# Shaping a minibinder against Arabidopsis makorin

The target is makorin (MKRN), an E3 ubiquitin-protein ligase from Arabidopsis thaliana. The site lies in its cysteine-rich RING region, where loops and short helical stretches present a mix of nonpolar and charged side chains.

Target sequence: MSDRILCKFFVHGSCLKGENCEFSHDSKDPPNNVCTFYQKRICLYGSRCRYDHVRAASNLPLSSDSESLDRSISTTPSRHLQQQGDNNDGDKSSNVYCIHPREYPICSFAAAGDCPRGNQCPHMHGDLCNTCGKKCLHPFRPEEREEHTKECEKKQKHIEALKQSQDIECSVCLDRILSKATPGERKFGLLTECDHPFCIQCIRNWRSSAPVSGMDVNSTLRACPICRKLSYFVVPSVVWYSSPEEKKEIIDIYKAKLRSIDCKHFNFGNGNCPFGASCFYKHAYSDGHLEEVVLRHLGSQEGETVITDSIRLSEFLGGLQIF

The starting binder, 95 residues long: SKVTIVVTVEGDPEELKRIARSLRHVARKLGLKVEVRIETDGKTITVRVEGSPEEVDWFLMILEAVAKDYGAKVTVEIDGEKISLDEWIKRDEEG

The two are predicted to dock like this:
């Protein structure tokens, strides 16, 4: 027994799906029926609907590619279905009342976490997201499910990281960094080469200090005050890490932000950046192409760029205050 | 060859308590012999630090960084002579 209905676009010689069509291209199958959603003024497919819209909608113009259906309907943010009538449906004047399951909206109250109607709700409730516990996953839109899952897990990781960061104290001032008065003060200053925690203010103060006479500026002020390992950049973060992988992720996100900003020392190729390939800022020429990163580790196998120019660290840190 | 210096920090009493706690902690982490005393006026702490010249200089830079946000006045005493920490840090040695 065939469950297939004859494709109206095939009958008119205009089906673009060919052998992948979900409707029948066998003329023996039953003809396409009148769209009941159109009759009820809730069909949102318009000319892309596979059922007949009775009011002379024959020979509907074919879309050039009907597999991407979601964009036009998703921009109509009506959250409630009302009685027959003309609320918020964009193309009600002549054509759009048939809803493919993919285009059917989910209940916004259930998606936000609490529907006051519960099991009595007349609207479709989304599938439960295991991470946030909300019924927000559209059953028929896998791209939205994937996007929510990705964003929701990222948000949950951030919340967990904040919880784990609450008790971490600065190695210098001993204050709990996330208990400071302002959001700008509630930041860690991460060093790439060691795991000593600092509040952003303490590590910036250290790096802006004048070194004692006779000490090398670069090896002193870029060193961790506690363990003396050199770290060229301080990475601000609102959370601390519990693994090397989380640390790398924090650093990489910060690098990505800085790579949108032109390095003033590179100066579009007219200057020399003392950090070379290790610089977090963008090294782009005036035409926009990027400096090619070559091996700058000749004589060093540790993966850090060796700075060959002697400069005062305080002068250089003045140019890097966006850390 | 070890040196001993005395550092006097003047400032707000509540900030000085935090500074003193921080300096004791840092000295322990660096393995330095440091004595920190809050004076009876509550507006001064005295820090006696002993170590190699390099160790002492390193500690003084940390002390400057800790004190910087509090506006604390820091005085270094060597052989009974007092100078500001800024002057001590900026001193030039003529060769």
């Amino acid at each position: 027994m065939s469950d297939r209905i004859l494709c109206k676009f095939f009958v008119h010689g205009s089906c673009l799906k060919g052998e992948n069509c979900e409707f029948s291209h066998d003329s023996k199958d039953p003809p396409n029926n009148v769209c009941t959603f159109y009759q009820k003024r809730i069909c949102l497919y318009g000319s892309r609907c596979r059922y007949d819209h009775v009011r002379a909608a024959s020979n509907l113009p074919l879309s050039s590619d009907s597999e991407s259906l979601d964009r036009s309907i998703s921009t109509t943010p009506s959250r409630h279905l009302q009685q027959q009538g003309d609320n918020n449906d964009g193309d009600k004047s002549s054509n759009v009342y048939c809803i493919h399951p993919r285009e059917y909206p989910i209940c916004s109250f259930a998606a936000a976490g609490d529907c006051p109607r519960g099991n009595q709700c007349p609207h479709m409730h989304g599938d439960l997201c295991n991470t946030c516990g909300k019924k927000c996953l559209h059953p028929f839109r896998p791209e939205e499910r994937e996007e929510h899952t990705k964003e929701c897990e990222k948000k949950q990781k951030h919340i967990e990281a904040l919880k784990q960061s609450q008790d971490i104290e600065c190695s210098v001032c001993l204050d709990r960094i996330l208990s400071k008065a302002t959001p700008g003060e509630r930041k860690f200053g991460l060093l790439t080469e060691c795991d000593h925690p600092f509040c952003i203010q303490c590590i910036r103060n250290w790096r802006s200090s004048a070194p004692v006479s006779g000490m090398d500026v670069n090896s002193t002020l870029r060193a961790c005050p506690i363990c003396r390992k050199l770290s060229y950049f301080v990475v601000p973060s609102v959370v601390w890490y519990s693994s090397p992988e989380e640390k790398k992720e924090i650093i990489d996100i910060y690098k990505a932000k800085l790579r949108s900003i032109d390095c003033k020392h590179f100066n579009f190729g007219n200057g020399n950046c003392p950090f070379g390939a290790s610089c977090f800022y963008k090294h782009a020429y005036s035409d926009g192409h990027l400096e090619e990163v070559v091996l700058r580790h000749l004589g060093s196998q540790e993966g850090e760029t060796v700075i060959t120019d002697s400069i005062r660290l305080s002068e250089f840190l003045g140019g890097l205050q966006i850390f | 060859s070890k040196v001993t210096i005395v550092v006097t920090v003047e400032g707000d009493p509540e900030e000085l308590k935090r500074i003193a706690r921080s300096l004791r902690h840092v000295a322990r982490k660096l393995g330095l012999k440091v004595e920190v005393r809050i004076e009876t006026d509550g507006k001064t702490i005295t820090v006696r630090v002993e170590g190699s010249p390099e160790e002492v200089d390193w500690f003084l830079m940390i002390l400057e960084a800790v004190a910087k946000d509090y506006g604390a006045k820091v005085t270094v005493e060597i052989d009974g002579e007092k100078i500001s920490l800024d002057e001590w840090i900026k001193r030039d040695e003529e060769g």

All structures and outcomes here come from computational prediction, and none has been measured in the lab. Each round mutates the best design so far and is judged against it.

## Along helices 1 and 2

Round 1 makes S22I in the binder's first helix. The starting design cannot be placed reliably on the target, so Ser22 has no partners we can name. The mutation is predicted to weaken binding and is dropped. A small hydroxyl gives way to a branched hydrocarbon, but the placement remains uncertain and offers no explanation.

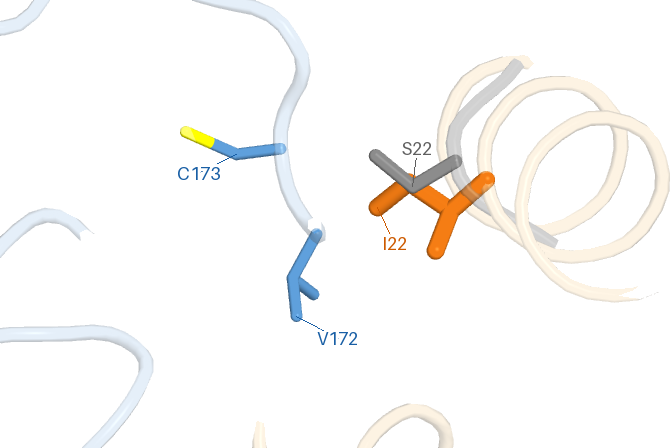
S22I beside target Val172 and Cys173, with the old side chain in gray, the new one in orange and target residues in blue. Here and below, any dashes link polar atoms that lie close in one sampled model; the text counts only contacts that most of the models share.

Round 2 puts two lysines into helix 2 with I62K and E64K, again at positions without dependable contacts. The modelled interaction gets weaker, and the start is retained. This variant has no settled placement either. Charging a nonpolar position could be costly, but that cannot be separated from the charge reversal at 64.

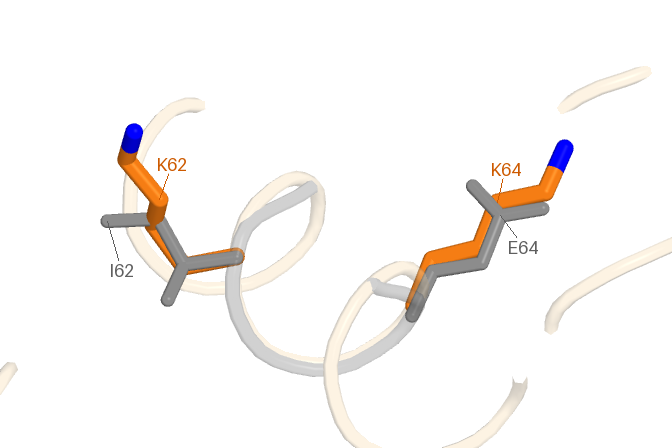
I62K and E64K, with the old binder superimposed on the new pose.

Round 3 pairs K29I in helix 1 with M61V in helix 2, where the original partners are likewise unknown. The result is a predicted loss, so neither is kept. No trustworthy contacts emerge. Both new side chains are beta-branched, which helices tend to dislike, though that is only a possible cause.

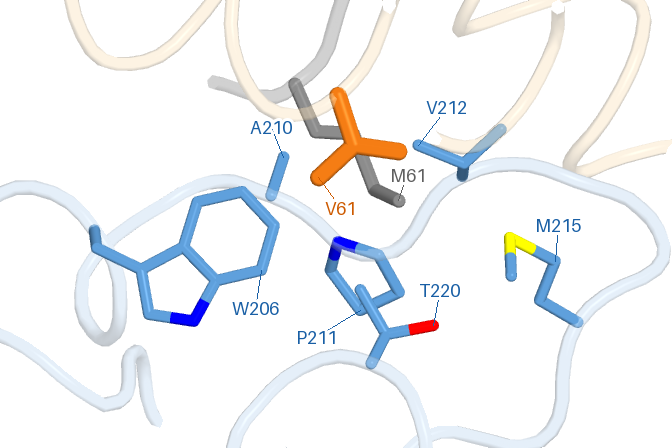
M61V with target Trp206, Pro211, Met215 and Thr220 among the surrounding residues.

Round 4 makes V26L and I62L, replacing one residue in each helix of the still unplaced start. The pair is predicted to strengthen binding and becomes the best design so far. The binder now has a defined position, with its Leu26 against target Val172 and its Leu62 against target Trp206 and Pro225. Leucine branches farther from the backbone and suits helices well, so it may improve both fit and helix stability. This round alone cannot divide the credit.

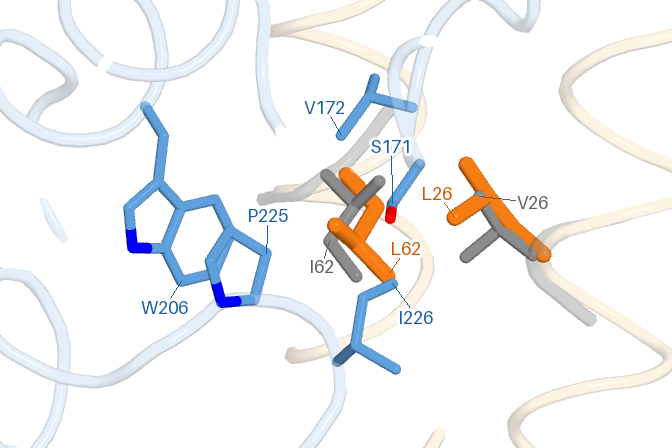
V26L and I62L with target Ser171, Val172, Trp206, Pro225 and Ile226.

## Around target Val172, Trp206 and Met215

Round 5 combines L26V with W58M. Binder Leu26 touches target Val172, while binder Trp58 lies against target Trp206, Thr220, Pro225 and Arg228 and hydrogen-bonds to the Pro225 backbone. The predicted loss is large, and the variant is discarded. Its position on the target becomes uncertain. Methionine lacks the indole's broad face and hydrogen-bond donor, a plausible cost, but the shorter residue at 26 may matter too.

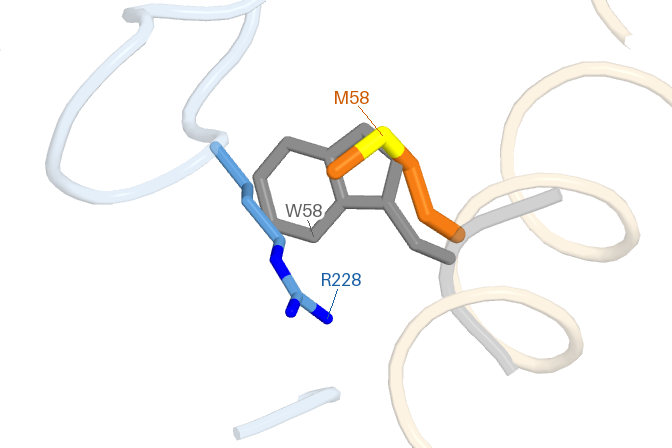
W58M near target Arg228, with the old binder overlaid on the new pose.

Round 6 tries H25Y with L26V, changing helix 1 neighbors that rest on target Leu174 and Val172, respectively. The modelled interaction gets much weaker, so both mutations are left behind. Again no clear binding mode survives. Because L26V is shared with the previous round, it falls under suspicion, although the bulkier tyrosine could also be responsible.

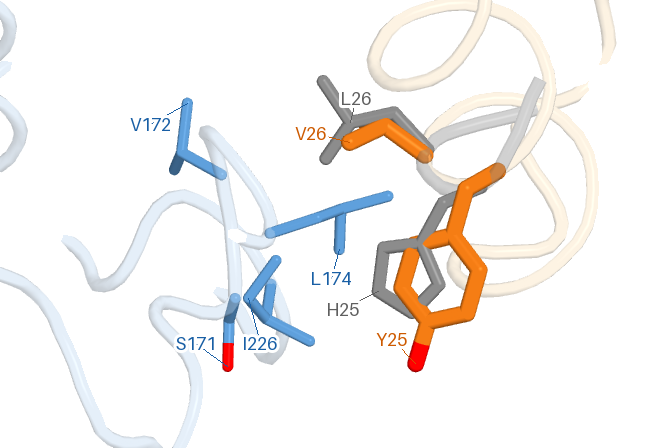
H25Y and L26V with target Ser171, Val172, Leu174 and Ile226.

Round 7 makes L62I alone, where the binder's leucine meets target Trp206 and Pro225. This is predicted to weaken binding, and Leu62 stays. With isoleucine, the binder no longer docks convincingly. Since the two residues are isomers, shape or helix preference probably matters here beyond simple hydrophobicity.

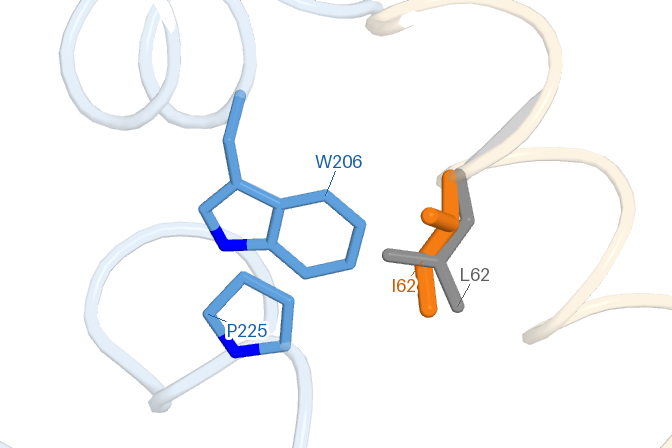
L62I beside target Trp206 and Pro225.

Round 8 makes E54G near the beginning of helix 2, where Glu54 only grazes target Met215. A large predicted loss follows, and the glutamate is retained. The variant cannot be placed with confidence, which so faint a contact hardly explains. Glycine's flexibility may loosen the helix that carries Trp58 and Leu62.

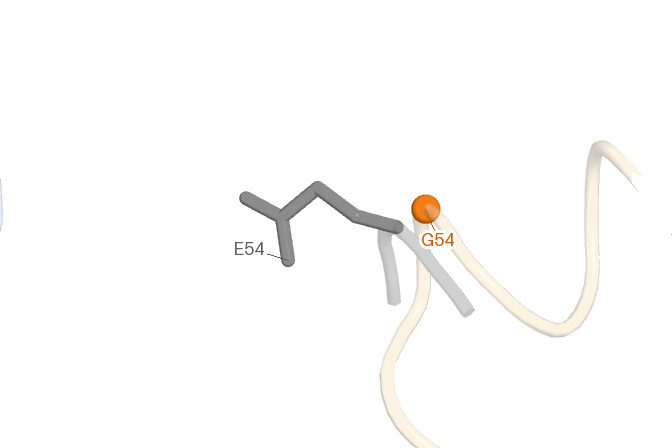
E54G, with the old binder superimposed on the new pose.

## From target Asp175 to the Val212 loop

Round 9 reverses a charge with D69K, at a helix 2 aspartate that hydrogen-bonds to target Asn205. The modelled interaction gets stronger, and the mutation is carried forward. Lys69 forms a salt bridge with target Asp175 and contacts target Cys173, Gln201 and Cys202. These gains apparently outweigh both the nearby positive charge of target Lys180 and the loss of binder Arg18's own bridge to Asp175.

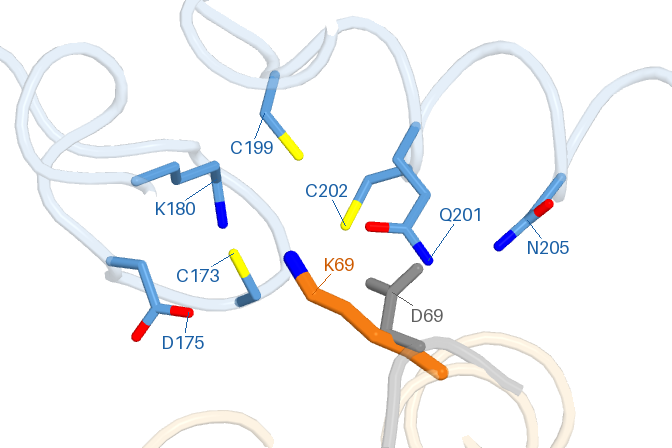
D69K with target residues including Cys173, Asp175, Lys180, Gln201, Cys202 and Asn205.

Round 10 replaces two binder aromatics through W58Q and Y70I. Trp58 has its contacts around target Trp206 and Pro225, and Tyr70 hydrogen-bonds to target Asp175. The pair is predicted to weaken binding greatly and is set aside. No reliable interface remains to inspect. Losing the broadly packed indole seems the likelier cause, echoing round 5, but neither round changes Trp58 alone.

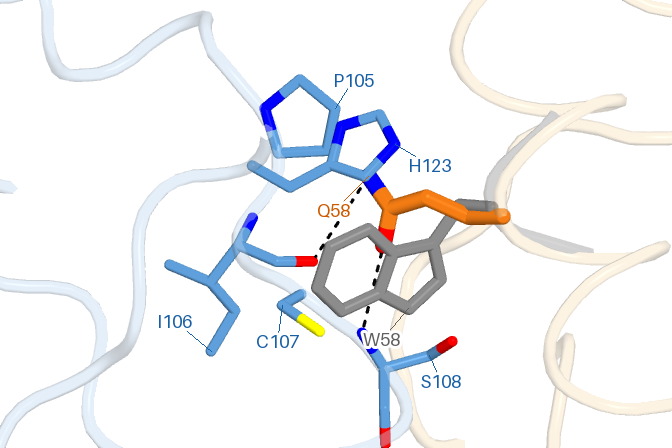
W58Q with target Pro105, Ile106, Cys107, Ser108 and His123, the old binder overlaid on the new pose.

Round 11 makes A65I in helix 2 and D92Y in helix 3. Ala65 has no consistent partner, and Asp92 just brushes target Ser213. The predicted gain is large, making this the best design so far. Ile65 nestles against target Cys202, Asn205 and Trp206, while Tyr92 rests on target Val212. Both probably bury surface that was poorly covered, though their separate shares are unknown.

The rest of the interface adjusts. Binder His25 gains a hydrogen bond to the backbone of target Ser171, and binder Glu54 and Trp58 settle against target Met215 and Ala223, respectively. Binder Ser22 loses its bond to the backbone of target Val172, while binder Met61 and Lys69 let go of target Thr220 and Cys202.

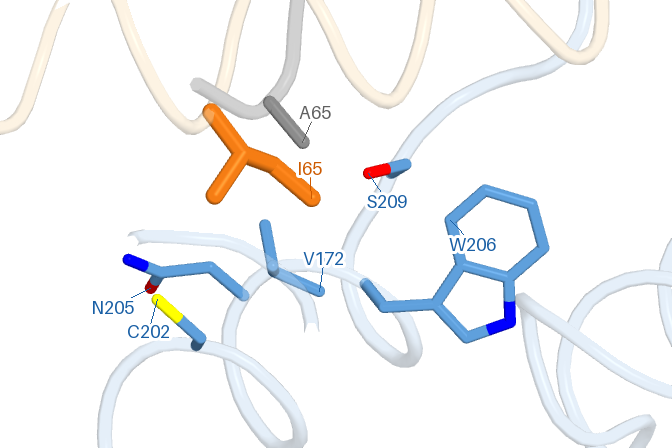
A65I with target Val172, Cys202, Asn205, Trp206 and Ser209.

## The charged contacts

Round 12 tests E55R and Y70H. Binder Glu55 forms a salt bridge with target Arg228, and Tyr70 still bonds to target Asp175. Predicted binding is about the same, and neither mutation is adopted. Arg55 now faces a like charge, and His70 has no steady partner. Binder Glu54, however, leaves target Met215 to pair with Arg228, which may compensate. At target Val172, binder Ser22 and Leu26 regain contact as Leu62 loses it.

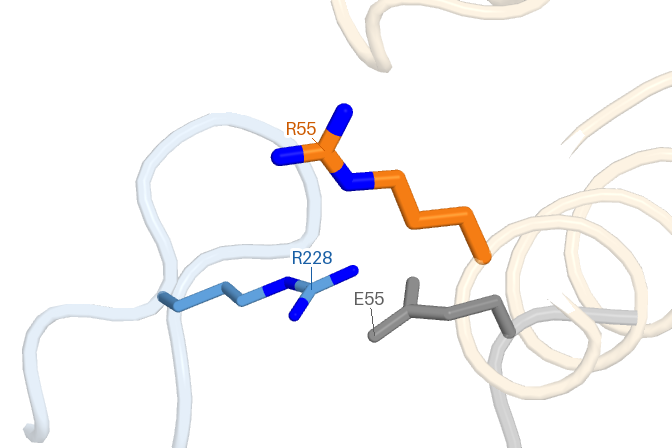
E55R beside target Arg228.

Round 13 makes P53T and K69R. Binder Pro53 skims target Ser213, while Lys69 touches target Cys173 and pairs with Asp175. The modelled interaction hardly changes, so the best design so far stands. Thr53 sits against Ser213, and Arg69 keeps the salt bridge, still near target Lys180, but loses the Cys173 contact. Some nonpolar contacts shift elsewhere. Position 69 seems to need a positive charge more than lysine in particular.

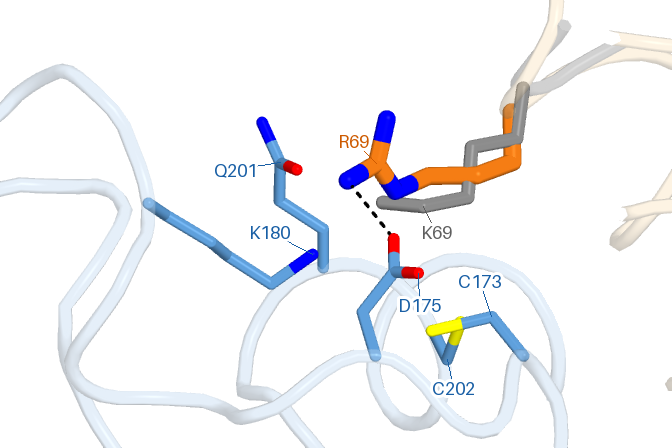
K69R with target Cys173, Asp175, Lys180, Gln201 and Cys202.

Round 14 combines R21M and W88L. Binder Arg21 forms a salt bridge with target Glu169 and lies along Leu174, while binder Trp88 touches target Val212. There is no clear predicted gain or loss, and the pair is not kept. Met21 scarcely reaches Leu174, Leu88 makes no lasting contact, and binder Tyr70 loses its bond to target Asp175. Binder Leu26 returns to target Val172, which may offset this, or the lost contacts may simply contribute little.

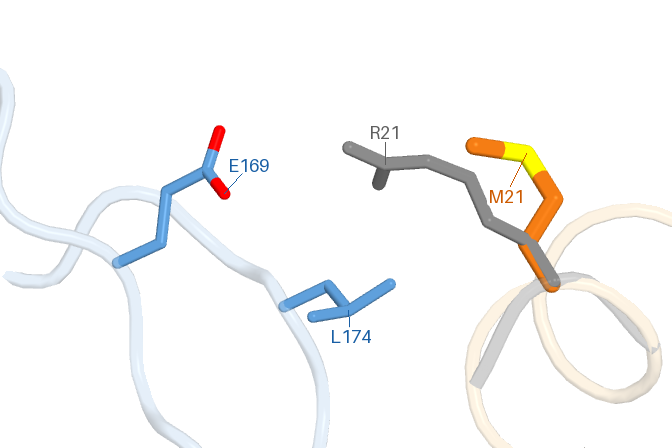
R21M beside target Glu169 and Leu174.

## The whole interface

The best design overall comes from round 11 and carries V26L, I62L, A65I, D69K and D92Y. It is predicted to bind far more strongly than the start, with a confidently modelled interface.

Its sequence: SKVTIVVTVEGDPEELKRIARSLRHLARKLGLKVEVRIETDGKTITVRVEGSPEEVDWFLMLLEIVAKKYGAKVTVEIDGEKISLDEWIKRYEEG

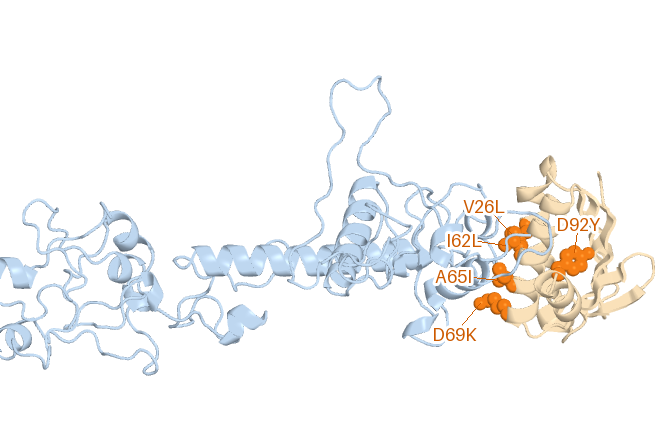
The final complex, with the target in pale blue, the binder in pale orange and side chains that differ from the start as orange spheres.

The predictions favor a nonpolar face on binder helix 2, with Trp58, Met61, Leu62 and Ile65 gathered around target Trp206. Leucine over isoleucine at 62 is directly supported. Tryptophan at 58, which also bonds to the backbone of target Pro225, is supported only by paired mutations. So are a larger aliphatic residue at 65, an aromatic at 92 against target Val212, and leucine at 26, whose contact with target Val172 comes and goes.

Among polar positions, the predictions favor lysine or arginine at binder position 69, facing target Asp175, whereas the contacts made by binder residues 21, 55 and 70 appear replaceable. They argue against glycine at 54 and isoleucine at 22 and, less directly, against valine at 26, a charge at 62 or a smaller residue in place of Trp58.